Designing a nanobody against an Lrp/AsnC family regulator from Halosolutus

A protein surface that mixes acidic and nonpolar side chains poses an awkward chemical problem. Its nonpolar groups are favorable to bury, but its carboxylates are comfortable in water, and a binder that covers them must make up for the water it displaces. The site considered here, on an Lrp/AsnC family transcriptional regulator from Halosolutus, is a largely helical surface of this kind.

The target sequence is: MGDSDTIDRELLLAVLDESQPATVPDLAASLDAHPMTVERHCERLQRSGEIRQCTGGAYTLSEGVRTDRTAAD

The binder is a nanobody of 118 residues, which starts as: QVKLEESGGGLVQAGGSLRLSCAASGRTSSISQMGWFRQTPGKERELVAAILIRSGFTHYADSVKGRFTISRDNAKSTVYLQMNSLKPEDTAVYYCAAKDFDSSVTYWGPGTQVTVSS

Modelled complex:
């Protein structure tokens, strides 16, 4: 299936754009998603270069890879 | 195990409005997130709007913010996309998507065409 088209990926990237840096627990709460699922997606997105991990284990968007973003109102 | 059915697409003049509906049926109790994506030929699907089912928190693409509103029916696993001030660049096939909290599986609807004429 098209893993790059999942709602999880797009929401995770959008939440990071709004609130980075964010830890797995922060993201899980924001996404209403299981922490293990969020961690797996973060590892995948880090491997693909879309996010990176900062000191302290929080994640941020990688620069120059993807800039599509949304803002909740 | 979950089926999604979109409705409400069609042809509309620029500046007009449409309301899309997405009904989820089947094993919906673990659906935690729903949203709308759109796709034009030759491009990847892009997120338009998403909603967290339990909290009602919403998120929008910059290109539609202020014009589109995602909402849910409290009684059902149904979400809506109210699209106002439509522009020709909103022309696309709109897909409903739903995410299962437990399995991480994403379900997709068959899509509904929205065409905005100038």
């Amino acid at each position: 299936m098209g893993d790059s088209d999942t709602i999880d990926r797009e929401l995770l990237l959008a939440v990071l754009d709004e609130s980075q840096p964010a830890t797995v627990p922060d993201l899980a709460a924001s996404l209403d998603a299981h922490p293990m699922t969020v961690e797996r997606h973060c590892e995948r997105l880090q491997r693909s270069g879309e996010i990176r991990q900062c000191t302290g284990g929080a994640y941020t968007l990688s620069e120059g890879v993807r800039t599509d973003r949304t803002a909740a109102d | 195990q979950v089926k999604l059915e979109e409705s409400g697409g069609g042809l509309v003049q620029a500046g007009g409005s449409l309301r899309l509906s997405c009904a989820a049926s089947g094993r919906t109790s673990s659906i935690s997130q729903m949203g709308w994506f759109r796709q034009t030929p030759g491009k990847e699907r892009e997120l338009v709007a998403a909603i967290l089912i339990r909290s009602g928190f919403t998120h929008y693409a910059d290109s539609v913010k202020g014009r589109f509103t995602i909402s849910r029916d409290n009684a059902k696993s149904t979400v809506y996309l109210q699209m106002n001030s439509l522009k020709p660049e909103d022309t696309a096939v709109y897909y409903c998507a739903a995410k299962d909290f437990d399995s991480s599986v994403t379900y997709w609807g068959p899509g509904t065409q929205v065409t905005v004429s100038s």

Residues are numbered sequentially along each chain, without an antibody numbering scheme. CDR1, CDR2 and CDR3 are the nanobody's variable loops, and the framework is the scaffold that carries them. Every structure and outcome here is a computed prediction, unverified by experiment. At the outset, the model cannot place the nanobody on the target with confidence.

The first step, serine 32 to histidine in the binder's CDR1, is likely neutral for binding relative to the starting design, according to the model. Ser32 has no reliable contacts to compare, while His32 is modelled against the target's Asp32, with a hydrogen bond to its backbone. That plausible contact brings no overall advantage, and serine stays.

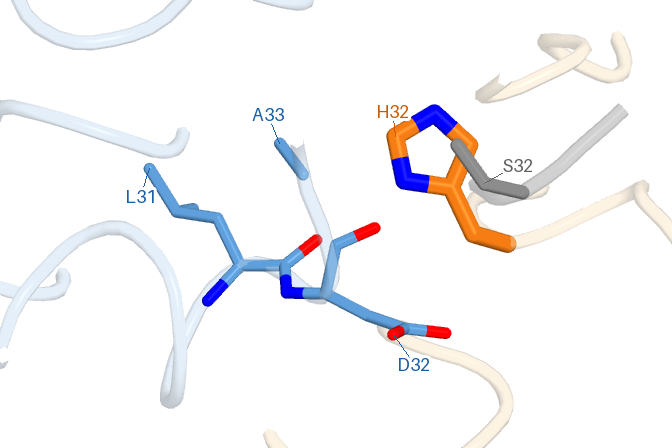
Serine 32 to histidine, with the old side chain in gray, the new one in orange, and target Leu31, Asp32 and Ala33 in blue. Throughout, dashed lines are the polar contacts of just the one model drawn; the description keeps to bonds found in a majority of the models.

The predicted binding call for serine 32 to phenylalanine is a loss. Neither version has a dependable placement, so contacts cannot explain it. Since histidine is tolerated, one tentative reading is that this position dislikes a larger, wholly nonpolar ring. The mutation is dropped.

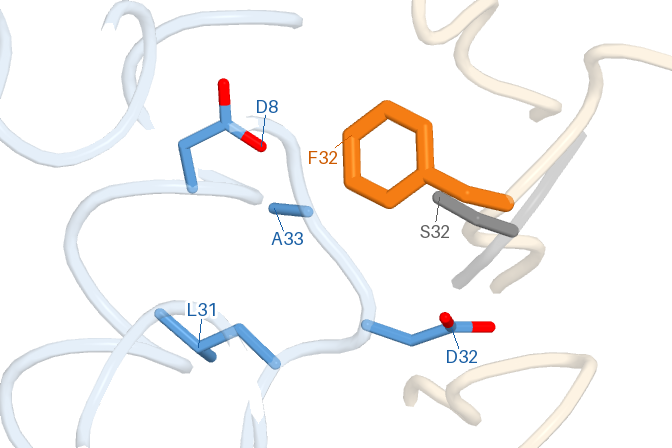
Serine 32 to phenylalanine, with target Asp8, Leu31, Asp32 and Ala33.

What phenylalanine 101 to glycine, in the binder's CDR3, does to predicted binding is essentially nothing. It removes the whole side chain and frees the backbone, yet the nanobody's position is as uncertain afterward as before. The starting design stands.

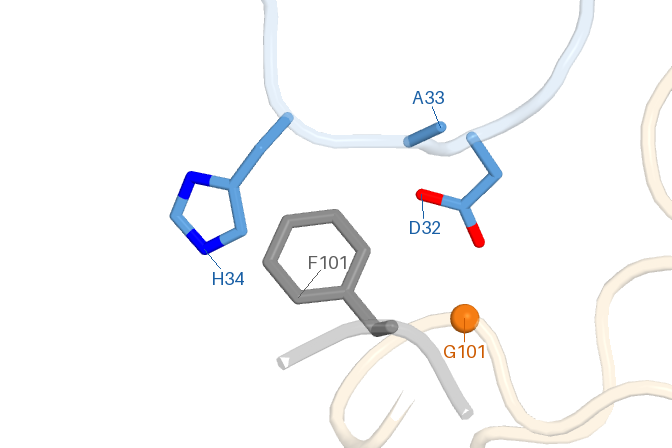
Phenylalanine 101 to glycine, with target Asp32, Ala33 and His34.

The takeaway for phenylalanine 101 to valine is that modelled binding holds steady. Valine keeps the position nonpolar with a smaller, branched side chain, but no trustworthy interface emerges, and the change is not kept.

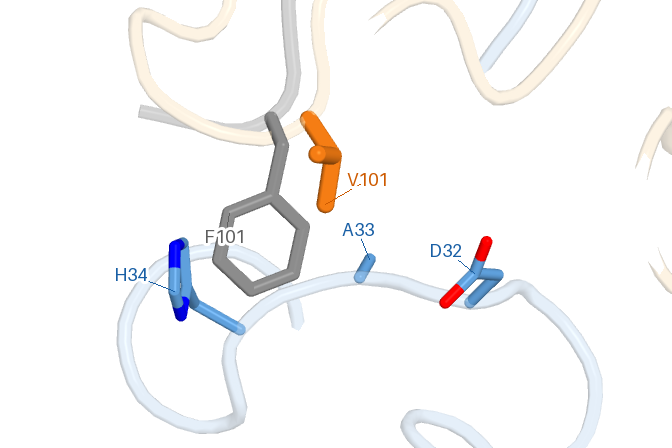
Phenylalanine 101 to valine, shown with target Asp32, Ala33 and His34.

Phenylalanine 101 to threonine against the best design so far is a predicted tie. Threonine has roughly valine's shape, with a hydroxyl replacing a methyl group. The added capacity for hydrogen bonding leaves the docking unresolved, and phenylalanine remains.

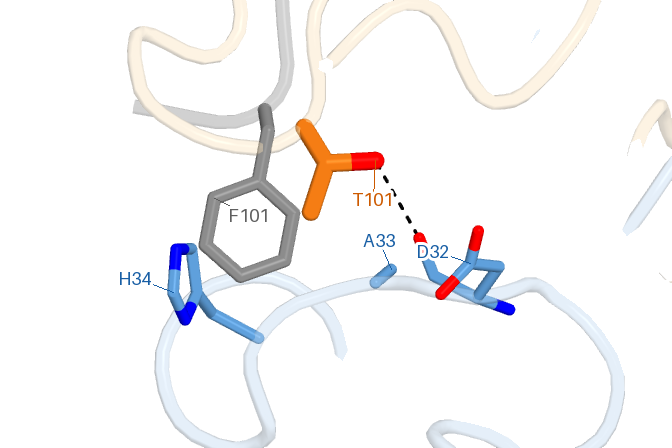
Phenylalanine 101 to threonine, alongside target Asp32, Ala33 and His34.

For leucine 52 to glutamine, in the binder's CDR2, the computed verdict is a loss. There are no dependable contacts on either side of the comparison. Because a polar amide replaces a hydrocarbon of similar size, the result may reflect a preference for nonpolar character here. Leucine is retained.

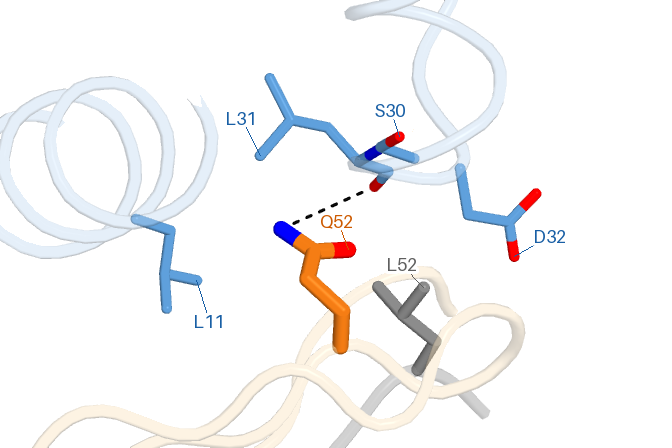
Leucine 52 to glutamine, with target Leu11, Ser30, Leu31 and Asp32.

Phenylalanine 57 to methionine, also in CDR2, is expected to be neutral for binding. A flexible nonpolar chain replaces a rigid ring, but the model is unsure where either version sits on the target. The best design so far is unchanged.

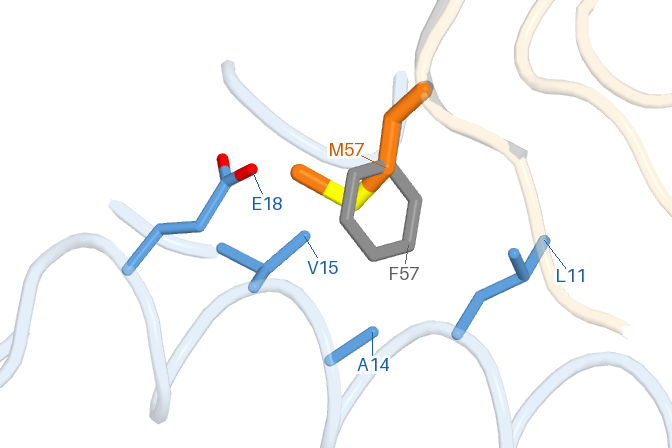
Phenylalanine 57 to methionine, with the old binder laid onto the new pose beside target Leu11, Ala14, Val15 and Glu18.

The predicted call for phenylalanine 101 to methionine, back in CDR3, is no change. Where Phe101 cannot be placed reliably, Met101 rests against the target's Asp32, but this earns no advantage and phenylalanine is kept. Glycine, valine, threonine and methionine all fare alike, which suggests that this side chain is not what limits the starting design.

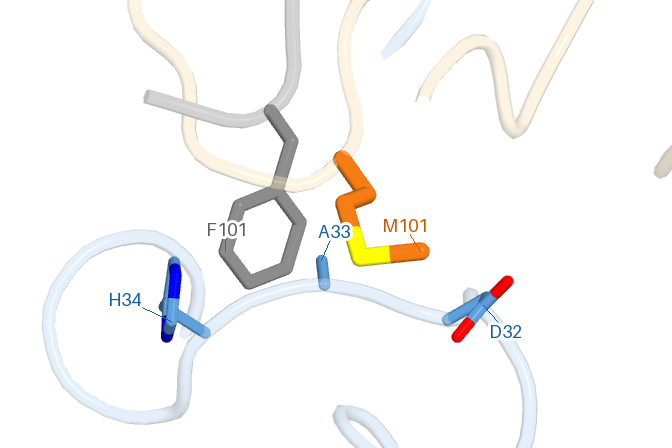
Phenylalanine 101 to methionine, with target Asp32, Ala33 and His34.

Threonine 106 to phenylalanine, further along CDR3, does essentially nothing to modelled binding. The ring offers more nonpolar surface to bury, but the complex is ill defined with or without it, and threonine stays.

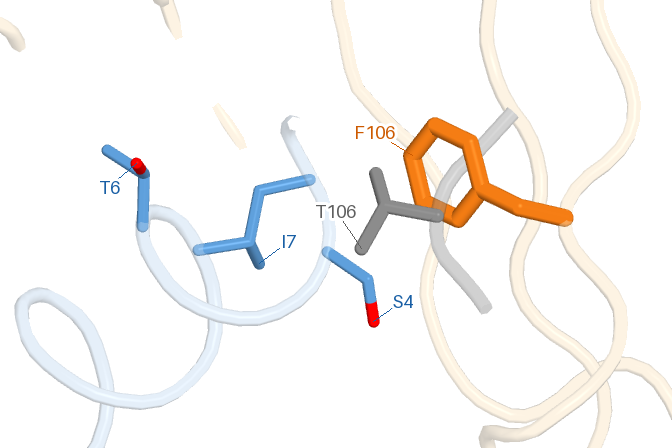
Threonine 106 to phenylalanine, with target Ser4, Thr6 and Ile7.

The takeaway for lysine 99 to arginine, in the binder's CDR3, is that predicted binding improves greatly. With lysine, the nanobody has no settled position. Arg99 lies against the target's Ser4, Ile7 and Asp8 and forms a salt bridge, a close pairing of opposite charges, with Asp8.

Both side chains carry one positive charge, so the difference probably comes from geometry. Arginine reaches a little farther, and its flat guanidinium group can offer paired hydrogen bonds to a carboxylate while presenting a broad face to neighboring residues. The Arg99 variant becomes the best design so far.

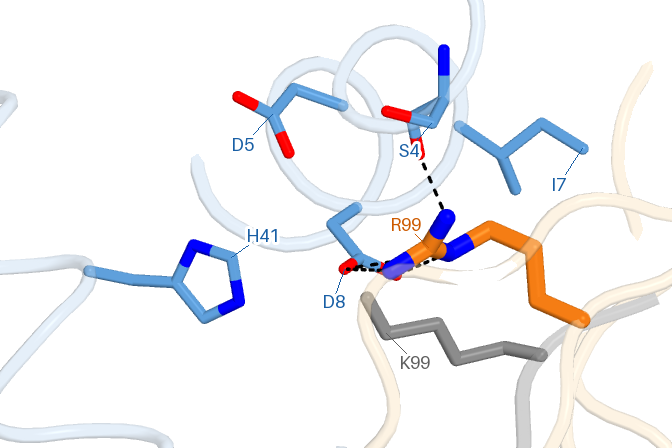
Lysine 99 to arginine, with target Ser4, Asp5, Ile7, Asp8 and His41.

When alanine 97 to glycine, in the binder's framework, is set against the best design so far, the predicted advantage goes to the existing design. Neither residue touches the target consistently, so contacts do not account for the loss. Removing the methyl group may loosen the base of the loop that carries Arg99. Alanine is kept.

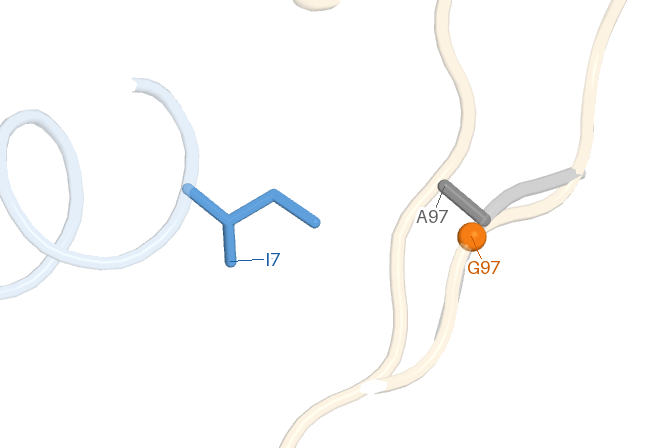
Alanine 97 to glycine, with target Ile7.

For glutamine 33 to arginine, in the binder's CDR1, the computed verdict is a gain. Gln33 touches the target's Ile7 and Leu11 and hydrogen bonds to Asp8. Arg33 makes a salt bridge with Asp8 instead, lies against that residue and the target's Leu11, Leu31 and Ala33, and hydrogen bonds to the backbone of Leu31 and Asp32. Arginine seems well matched to this mixed patch, with a hydrocarbon stem for the leucines and a charged tip for the carboxylate and backbone oxygens.

The surrounding interface also adjusts. The binder's Ser32 now touches target Asp32 and hydrogen bonds to its backbone, and the binder's Phe101 gains a backbone-to-backbone hydrogen bond with target His34. In exchange, binder Arg45 loses a salt bridge with target Asp3, binder Arg54 loses contact with target Asp32, and binder Asp102 gives up a hydrogen bond to the His34 backbone. The gain is the net result of this rearrangement, and Arg33 is carried forward with Arg99.

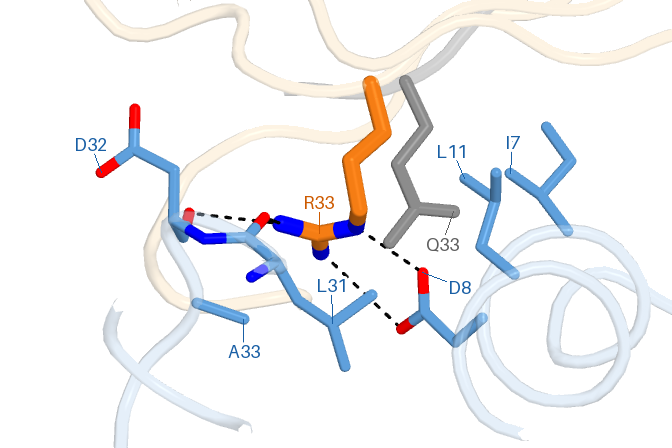
Glutamine 33 to arginine, with target Ile7, Asp8, Leu11, Leu31, Asp32 and Ala33.

Leucine 52 to valine, in CDR2, is expected to benefit binding relative to the best design so far. Both side chains touch the target's Leu11 and Leu31, so the partners alone do not explain the gain. Valine is shorter and has fewer conformations to give up on binding, and it may fit this space more easily while preserving the nonpolar character that glutamine lacks. Val52 joins the two arginines.

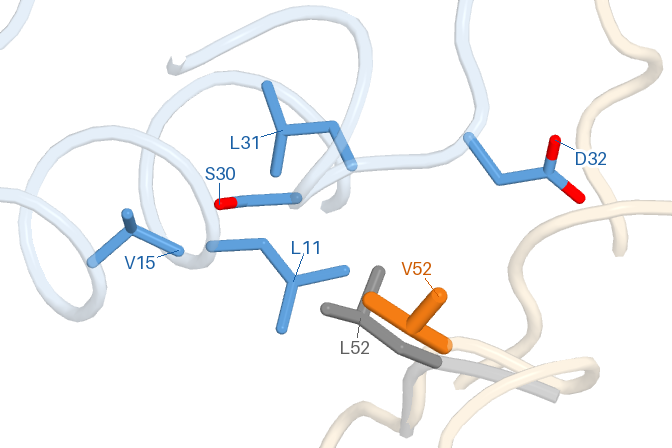
Leucine 52 to valine, with target Leu11, Val15, Ser30, Leu31 and Asp32.

The predicted binding call for phenylalanine 57 to isoleucine is no change. The binder's Phe57 spreads across the target's Leu11, Ala14, Val15 and Glu18, whereas Ile57 meets Val15 and Ser30. Elsewhere, Arg99 gains a hydrogen bond to target Ser4, while the binder's Phe37, His59 and Ser103 lose contact with the target's Thr6, Ala14 and Thr37, respectively. As with methionine earlier, the tie suggests that an aromatic ring is not essential here. With no improvement, phenylalanine stays.

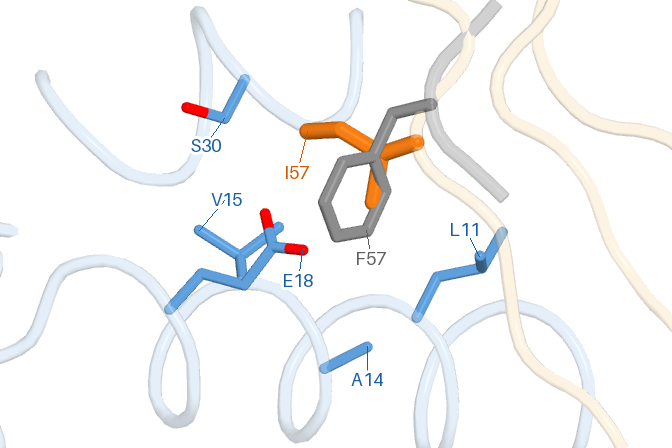
Phenylalanine 57 to isoleucine, with target Leu11, Ala14, Val15, Glu18 and Ser30.

What arginine 33 to leucine does to modelled binding is reduce it sharply. Leu33 keeps only the contact with the target's Leu11, and both the salt bridge to Asp8 and the hydrogen bonds to the Leu31 and Asp32 backbone disappear. The binder's Ser32 also loses its hydrogen bond to target Asp32, and its Leu47 and His59 come away from target Thr6 and Glu10.

New contacts do appear, with binder Ser55 hydrogen bonding to the backbone of target Ser30 and binder Phe101 settling against target Asp8 and Leu31, but they do not compensate. Leucine cannot make the side-chain hydrogen bonds that glutamine and arginine offer, and those polar interactions appear to be much of this position's value. Arginine is retained.

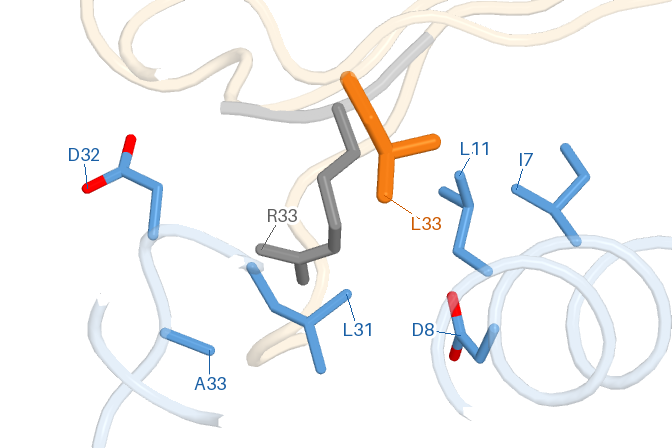
Arginine 33 to leucine, with target Ile7, Asp8, Leu11, Leu31, Asp32 and Ala33.

The takeaway for valine 52 to tyrosine is that predicted binding deteriorates badly. Val52 sits against the target's Leu11 and Leu31, but with tyrosine the model can no longer locate the nanobody reliably. A bulky ring with a hydroxyl tip may simply not fit. Together with the leucine and glutamine results, this points to a preference for a small nonpolar side chain, and valine remains.

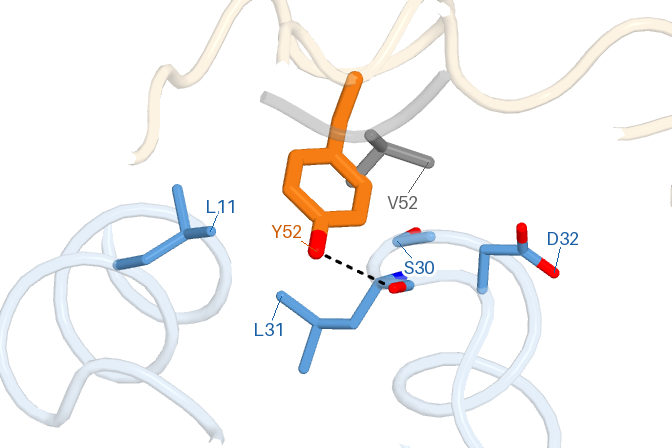
Valine 52 to tyrosine, with target Leu11, Ser30, Leu31 and Asp32.

Between aspartate 102 to glutamate, in the binder's CDR3, and the best design so far, the predicted advantage lies with the existing design. Asp102 uses its backbone to hydrogen bond to the target's Thr37, while Glu102 loses that bond and rests against target His34. The charge is the same, so the extra methylene group may shift the loop into a less favorable position. The mutation is dropped.

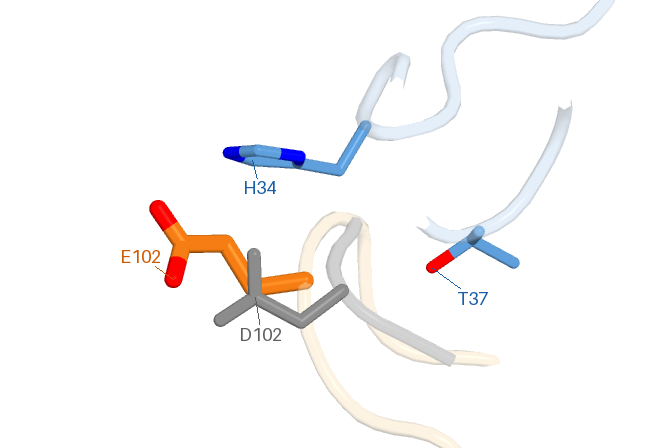
Aspartate 102 to glutamate, with target His34 and Thr37.

The best design overall carries three mutations: glutamine 33 to arginine, leucine 52 to valine and lysine 99 to arginine. It is predicted to bind far better than the starting nanobody, and the model is confident of its interface.

Its sequence is: QVKLEESGGGLVQAGGSLRLSCAASGRTSSISRMGWFRQTPGKERELVAAIVIRSGFTHYADSVKGRFTISRDNAKSTVYLQMNSLKPEDTAVYYCAARDFDSSVTYWGPGTQVTVSS

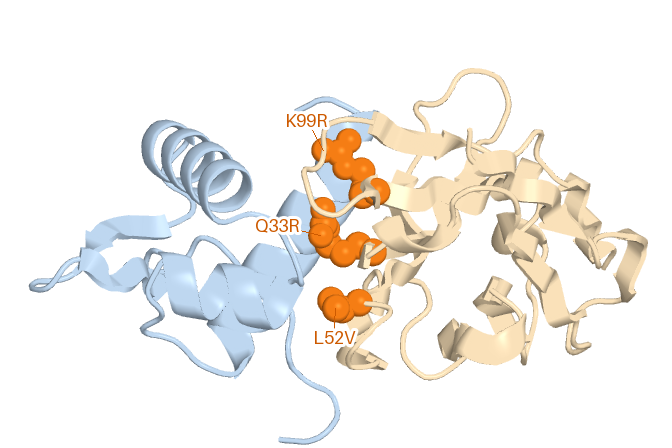
The whole final complex, with the target in pale blue, the binder in pale orange, and the side chains that differ from the start as orange spheres.

Above all, the predictions favor a binder that meets the target's Asp8 with arginines at positions 33 and 99. In the final complex, Arg99 also pairs with target Asp5 and hydrogen bonds to the backbone of Ser4, while Arg33 reaches the backbone of target Leu31 and Asp32. Positive charge alone does not seem sufficient, since lysine at 99 fares far worse.

Beside these charges, the predictions favor a compact nonpolar residue at binder position 52, against the target's Leu11 and Leu31, with valine the best of those tried. The binder's Ala50 and Phe57 also cover Leu11, and position 57 tolerates isoleucine. The framework's Phe37 and Leu47 lie over target Thr6 and Ile7, and binder Arg54 forms a salt bridge with target Asp32, though no step tests these three positions. In CDR3, residues 101 and 102 hydrogen bond through their backbone to target His34 and Thr37, so the shape of that loop is probably worth preserving.

The predictions argue most strongly against replacing the binder's Arg33 with a purely nonpolar residue such as leucine, or putting a bulky ring at 52. They also disfavor glycine at 97 and glutamate at 102 and, in the less certain setting of the starting design, glutamine at 52 and phenylalanine at 32. What they favor is arginine for the target's carboxylates and exposed backbone, with a small hydrocarbon side chain fitted against its leucines.